# Side-chain swaps in a minibinder against a Thermoprotei cytidine deaminase

The surface covered by the binder comprised the N-terminus and first helix of cytidine deaminase from Thermoprotei, where aliphatic side chains lie among charged and polar ones. All structures and binding outcomes below were computed rather than measured.

Target sequence: MKAISEKINLEKLLAIAKDIIKNSYSPYSHFPVAAVVKTKKGNIYTGVNIENASYGLSICAERVAIFKAVSEGDREIEILLVYTPTKQHIYPCGACRQVILEFNPNALVIIANKDGISKSARIKDLLPMSFSKRSLRSL

Starting design, 78 residues: QSLPEKFIDSNLSVKQKQKIMIAFAKYYKIVVEGSEYGKYSKEKYAVFDIFEELIDLFEERYGDDDEEFYDEIEKIIN

Structure prediction before any mutation:
Amino acid sequence: MKAISEKINLEKLLAIAKDIIKNSYSPYSHFPVAAVVKTKKGNIYTGVNIENASYGLSICAERVAIFKAVSEGDREIEILLVYTPTKQHIYPCGACRQVILEFNPNALVIIANKDGISKSARIKDLLPMSFSKRSLRSL
Amino acid sequence: QSLPEKFIDSNLSVKQKQKIMIAFAKYYKIVVEGSEYGKYSKEKYAVFDIFEELIDLFEERYGDDDEEFYDEIEKIIN
């Protein structure tokens, strides 16, 4: 059953996120986030949120993980897991969703919190289809 | 040849392999529940990789039509 082995793989990604969350730099929000990317090549890349006193310089965990993968020439993102050790359910913000979409519109986004994996969706299903189609000229 | 490959290729019966895989699923669950914080090691992640490969190889060799076996695995890991 592919569903069973997929669940085992997702639990591995969650275990990795739990191991790296201590490296979050979130002194302003007090809201630590970890992200784990698995690419189609099977490689794993990680990130945590890194805040700055100048909010425009802060970077989300998702972008840290994705940019590591892309910087290694490994651009085909298969799965992105986002984790917080709180009870909150965190979805990537709009900017992070756009970055994920850039590299694979079919990327599977997994949301996890202190209680485990809570939700999954393809990135294309998190952004409105009208966002890109409504920019086209109509006759 | 990986350990899961050696196990699946062994001359154990399908029922014997299933019994051992159910025992491994219980061990896997203990590992998952015991690793909430900061104890990263390659031995810990090896359990995930071994179990994932065992499930994949078993399904490839014997198919996915034994619902009782797969339901038992799912009950354990959920």

The starting design met this surface mainly through its third helix, with contributions from helices 2 and 4, the loop before helix 3 and the C-terminus. Each mutant carried one swap, chosen by a script, and was compared with the running best, initially the starting design.

## 1. E52A

Status of E52A: predicted affinity improved over the running best. In binder helix 3, alanine lay against target S5 and I8, as glutamate had. A methyl group probably suited this close approach better than a long, charged side chain beside isoleucine. The swap was carried forward.

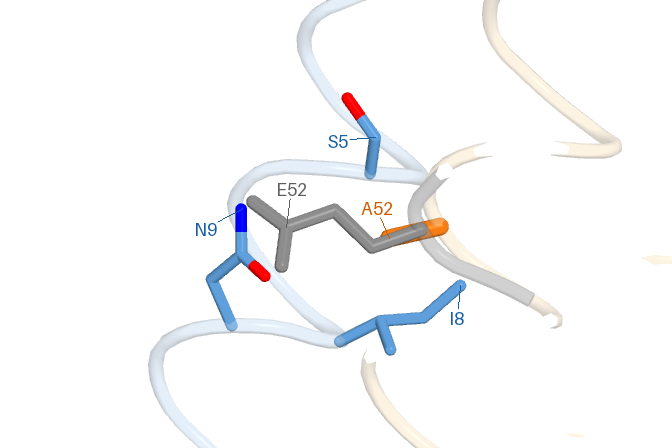
E52A near target S5, I8 and N9, with the old side chain gray, the new one orange and target residues blue. Throughout, dashed lines are the polar contacts of just the one model drawn; the text counts only contacts that most of the models share.

## 2. Y40W

Computed against the running best, Y40W was flat for binding. The loop tyrosine had no consistent target contact in that design, whereas tryptophan reached target A15 and D19. However, binder K44 lost its salt bridge to D19, perhaps offsetting the gain. Y40 was kept.

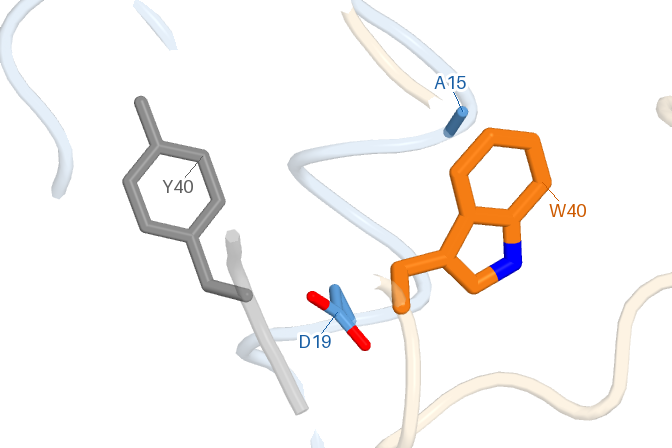
Y40W near target A15 and D19, with the old binder superposed on the new pose.

## 3. A52Y

Once A52Y was introduced, the predicted interaction weakened. Tyrosine still met target S5 and I8, but the hydrogen bond from binder D56 to S5 disappeared. The ring may have propped the helices apart, and alanine stayed.

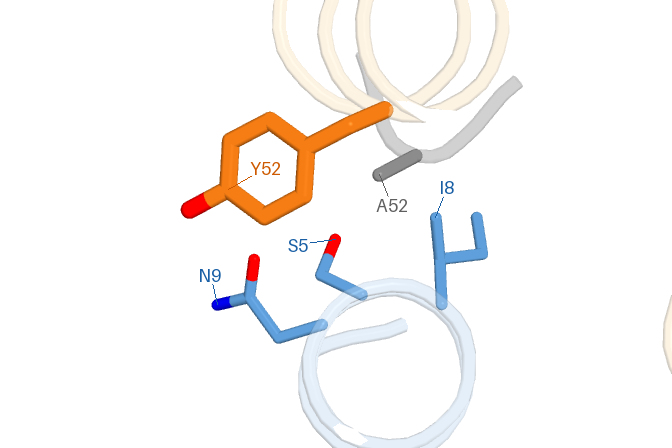
A52Y beside target S5, I8 and N9.

## 4. Y37F

Status of Y37F: modelled affinity was essentially retained. The loop tyrosine had rested on target A15, K18 and D19. Phenylalanine kept A15 and D19 but left K18, and the salt bridge from binder K44 to D19 was lost. The hydroxyl appeared dispensable, though the swap was not adopted.

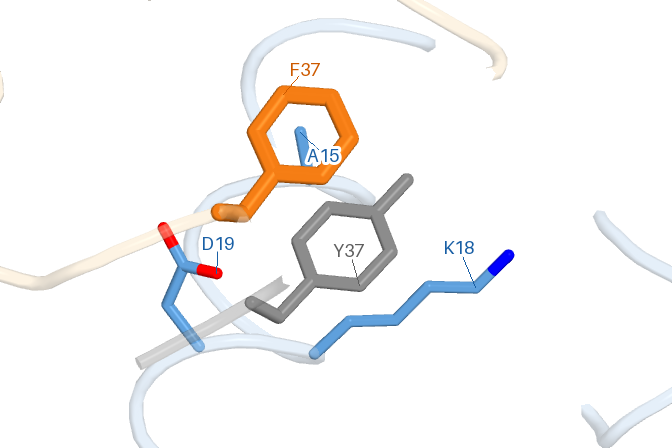
Y37F with target A15, K18 and D19.

## 5. D64E

For D64E, the computed outcome was flat for binding. Aspartate in this binder loop had touched target M1, while the longer glutamate found no lasting partner. That peripheral contact probably contributed little, and the running best stood.

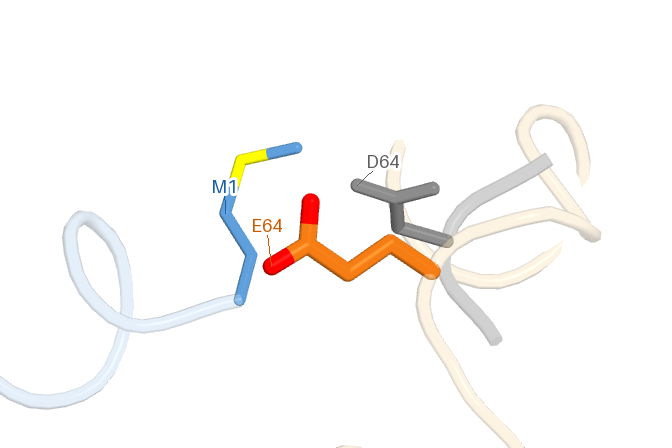
D64E and target M1.

## 6. A52G

With A52G in place, the modelled interaction weakened. Alanine had sat against target S5 and I8, which glycine only grazed. Removing the methyl group likely left a gap, and glycine also tends to destabilize helices. A52 was retained.

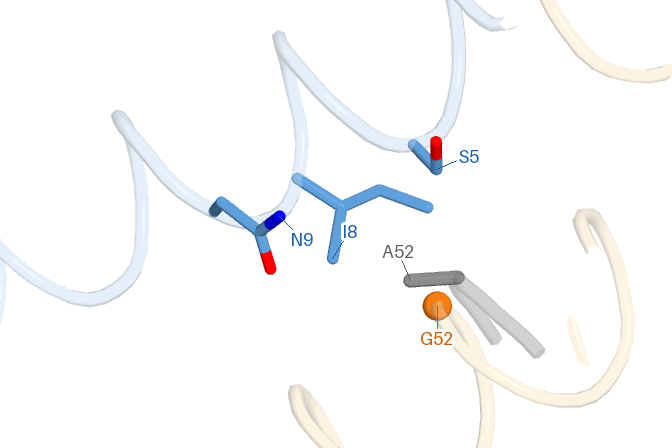
A52G opposite target S5, I8 and N9.

## 7. E59V

Status of E59V: expected affinity stayed about level with the running best. Valine in binder helix 3 preserved glutamate's contact with target M1, although binder A52 lost touch with target S5. The charge seemed unnecessary here, but valine offered no advantage and was set aside.

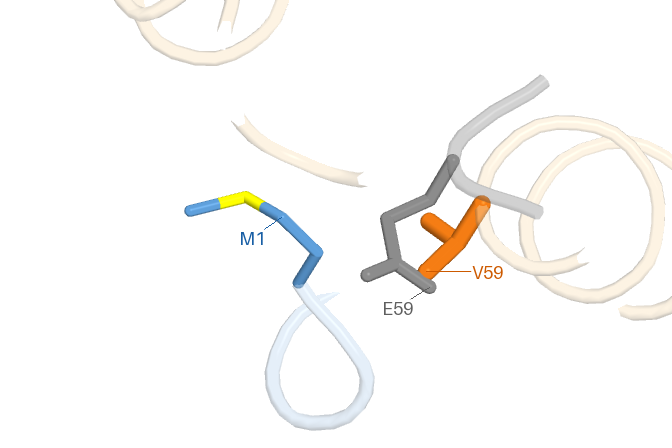
E59V next to target M1.

## 8. F48Q

Computed against the running best, F48Q was strongly negative for binding. The phenylalanine in binder helix 3 had covered target I8, E11, K12 and A15, whereas the mutant could not be placed reliably. A flexible amide was presumably a poor substitute for a broad ring over these aliphatic surfaces. The swap was discarded.

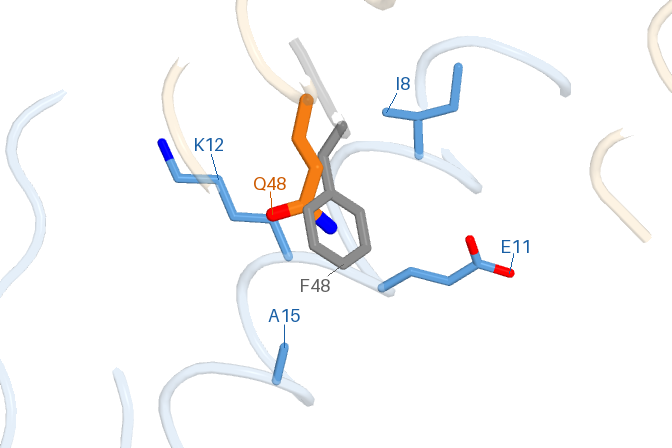
F48Q with target I8, E11, K12 and A15.

## 9. F48I

Once F48I was introduced, the predicted interaction weakened sharply. Isoleucine held target I8 and K12 but missed E11 and A15, and binder A52 parted from target S5. Hydrophobicity alone thus seemed insufficient without the ring's reach, and F48 remained.

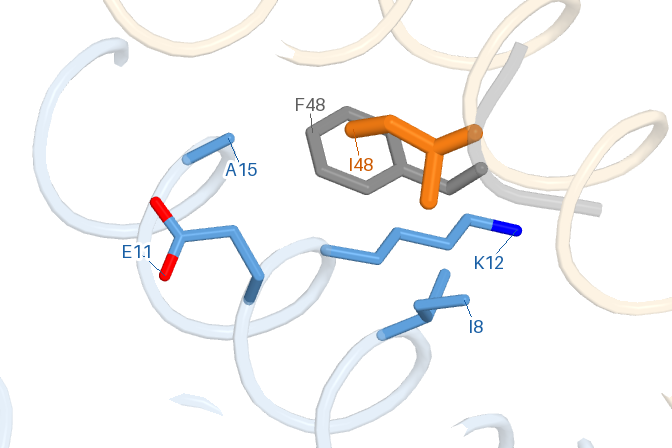
F48I facing target I8, E11, K12 and A15.

## 10. D49M

Status of D49M: predicted affinity fell far below the running best. Aspartate in binder helix 3 had lain against target K12 and formed a salt bridge with it. Neutral methionine could not supply that pairing, which may explain why its binding pose was uncertain. D49 was kept.

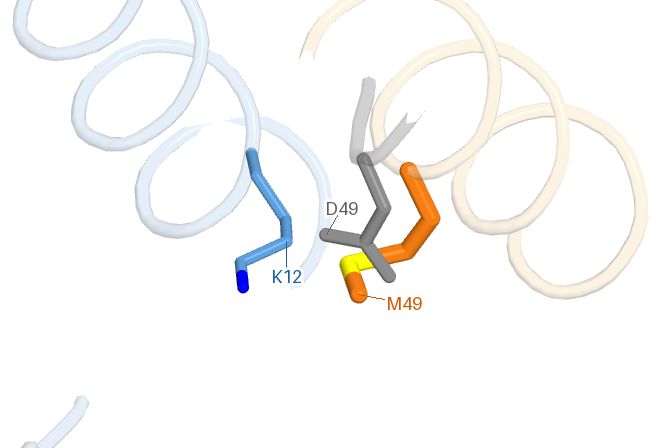
D49M and target K12.

## 11. A52W

The computed outcome for A52W was strongly negative for binding. Alanine had fitted against target S5 and I8, but with tryptophan no dependable arrangement of the complex emerged. Together with tyrosine and glycine, this rejected mutant suggested room for a small side chain and little more.

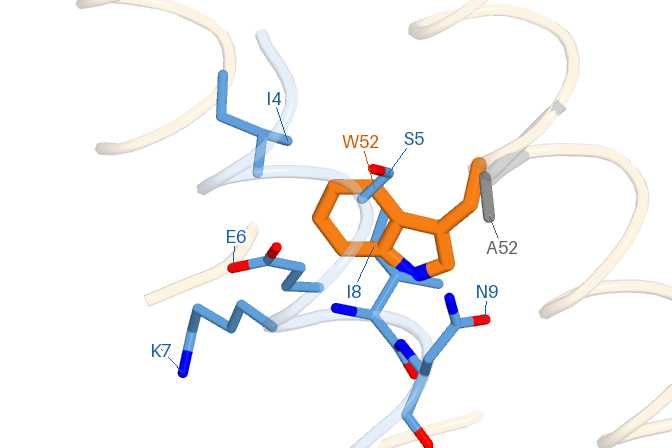
A52W superposed on the earlier design's pose, with target I4, S5, E6, K7, I8 and N9.

## 12. Y28I

After Y28I was introduced, the modelled interaction weakened greatly. Tyrosine had reached target I8 from binder helix 2, whereas isoleucine made no sustained contact, and binder I73 left target I4. Binder V32 gained contact with target A15, while binder S35 and the G38 backbone formed hydrogen bonds to target D19 and N23, respectively. The binder had apparently shifted once the long ring was gone, and these new contacts did not compensate. Y28 stayed.

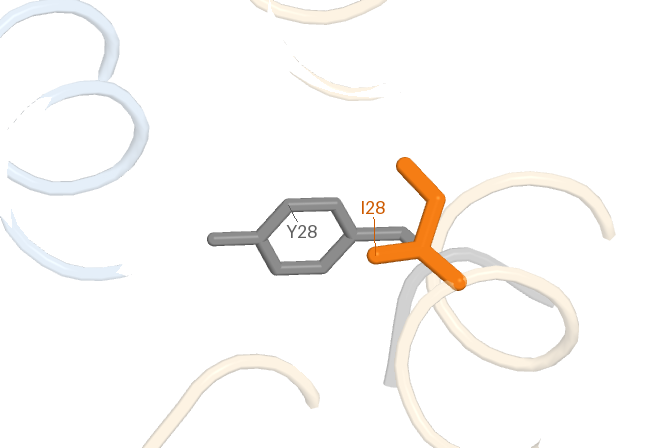
Y28I with the old binder superposed on the new pose and no target residue near enough to draw.

## 13. F48V

Status of F48V: expected affinity diminished severely. The position of this mutant on the target was uncertain, so its contacts could not be assigned. Valine was probably too short to span target I8, E11, K12 and A15 as phenylalanine had, and it was rejected.

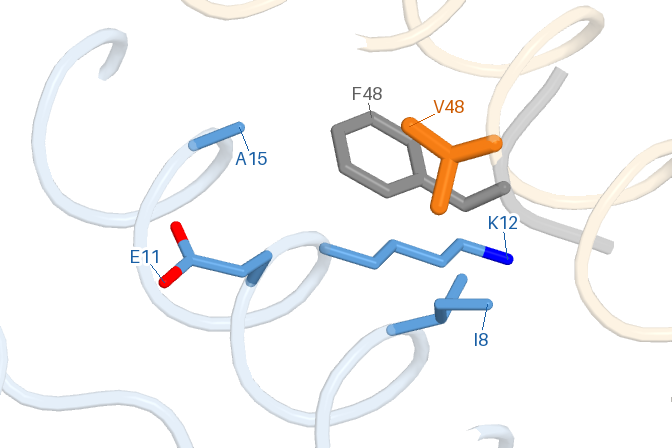
F48V alongside target I8, E11, K12 and A15.

## 14. Y37E

Computed against the running best, Y37E was flat for binding. Glutamate kept none of the loop tyrosine's contacts with target A15, K18 and D19 in any stable form, implying that they were not essential. The running best was unchanged.

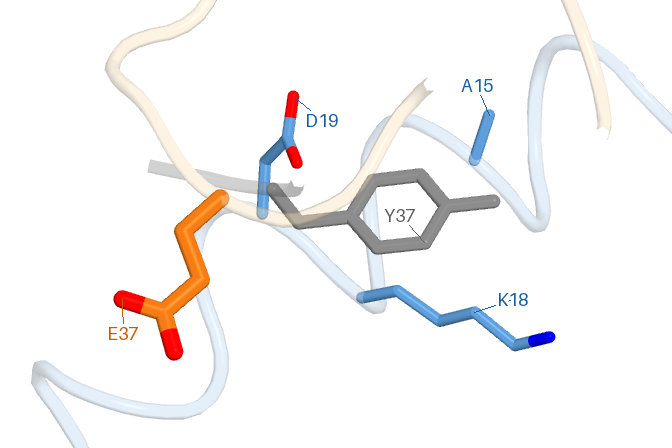
Y37E near target A15, K18 and D19.

## 15. F51M

Once F51M was introduced, the predicted interaction strengthened. Methionine in binder helix 3 contacted target I8, as phenylalanine had. In helix 4, binder I77 gained contact with I8 while I73 lost target I4. The more flexible side chain may have let the binder close around I8. This mutant, which also carried E52A, became the running best.

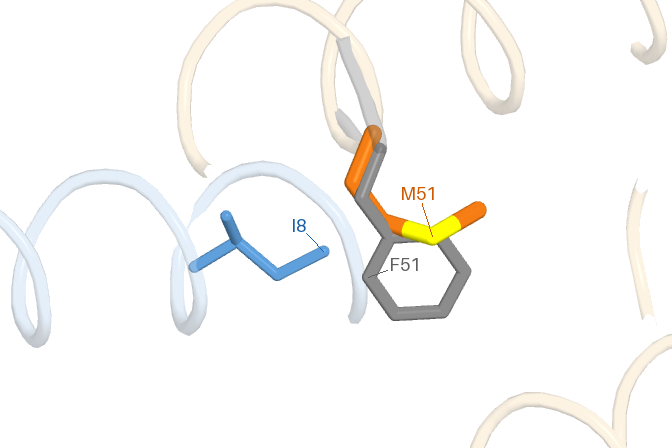
F51M beside target I8.

## 16. F48Y

Status of F48Y: modelled affinity improved over the running best. Tyrosine covered the same target residues as phenylalanine: I8, E11, K12 and A15. It preserved the aromatic face that glutamine, isoleucine and valine lacked. Its hydroxyl might suit the charged surroundings, but no new contact accounted for the gain. The swap was carried forward.

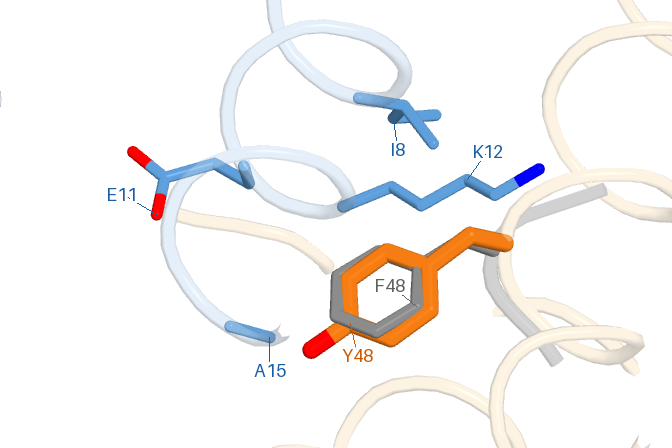
F48Y against target I8, E11, K12 and A15.

## 17. K39L

For K39L, the computed outcome was negative for binding. The loop lysine had only brushed target D19, and leucine had no regular partner. Nearby, binder Y37 left target A15 and K18, and the G38 backbone lost its hydrogen bond to D19. The swap may have disturbed the loop's placement, and it was dropped.

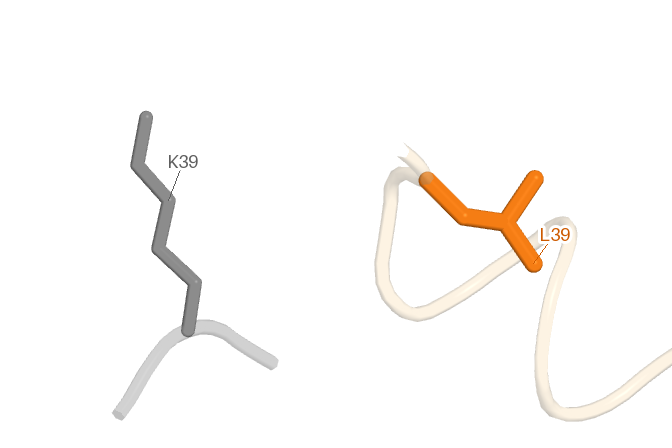
K39L with the old binder superposed on the new pose and no target residue within drawing range.

## 18. Y37K

With Y37K in place, the predicted interaction weakened. Tyrosine had lain on target A15 and K18, while lysine merely skimmed D19. The binder's G38 backbone hydrogen bond to D19 disappeared, as did the packing of binder Y40 on target I20 and binder N78 on target K7. Since glutamate had been tolerated on an earlier running best, a positive charge near target K18 was a likelier cause than loss of the ring. Y37 was retained.

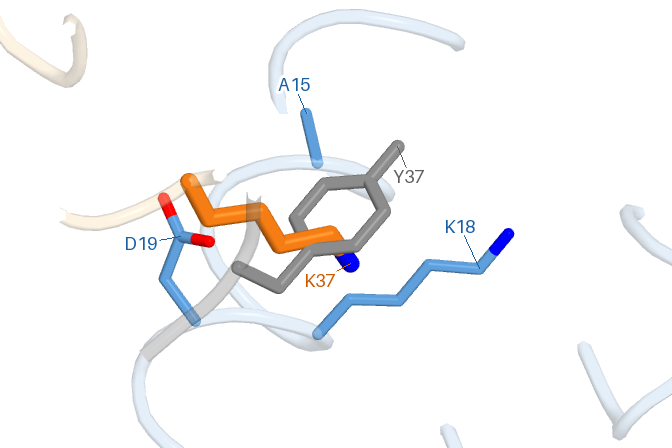
Y37K with target A15, K18 and D19.

## The final design and what the target favored

The best design overall was mutant 16, combining E52A, F51M and F48Y. Its interface was modelled with confidence, and its predicted binding was far better than that of the starting design.

Final sequence: QSLPEKFIDSNLSVKQKQKIMIAFAKYYKIVVEGSEYGKYSKEKYAVYDIMAELIDLFEERYGDDDEEFYDEIEKIIN

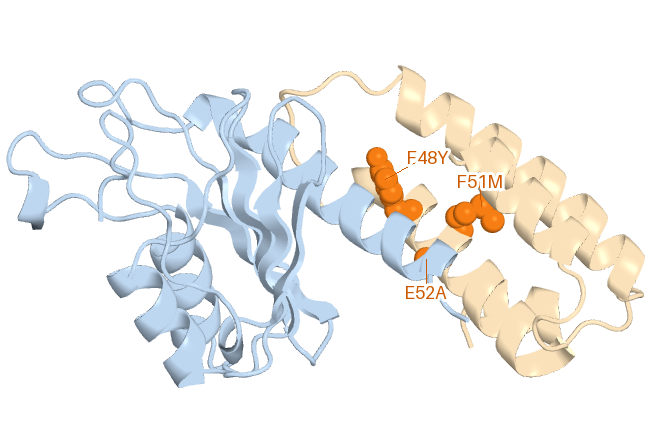
The whole final complex, with the target pale blue, the binder pale orange and side chains that differ from the start shown as orange spheres.

The predictions favored close, largely hydrophobic packing around target I8, with a charge pair alongside. Binder position 48 needed an aromatic ring across target I8, E11, K12 and A15, with tyrosine preferred. Position 52 did best with alanine against target S5 and I8, and position 51 with methionine rather than phenylalanine. Binder Y28 against I8 and D49 paired with target K12 both appeared important, although each was tested with only one replacement. Binder Y45, which lay on target K12, A15 and I16 and hydrogen-bonded to D19, was never varied.

The edges were more permissive, with swaps at binder positions 40, 59 and 64, and phenylalanine or glutamate at 37, making little predicted difference. The predictions argued against non-aromatic side chains at 48, bulky rings or glycine at 52, losing the acid at 49 or the ring at 28, and placing lysine at 37 or leucine at 39.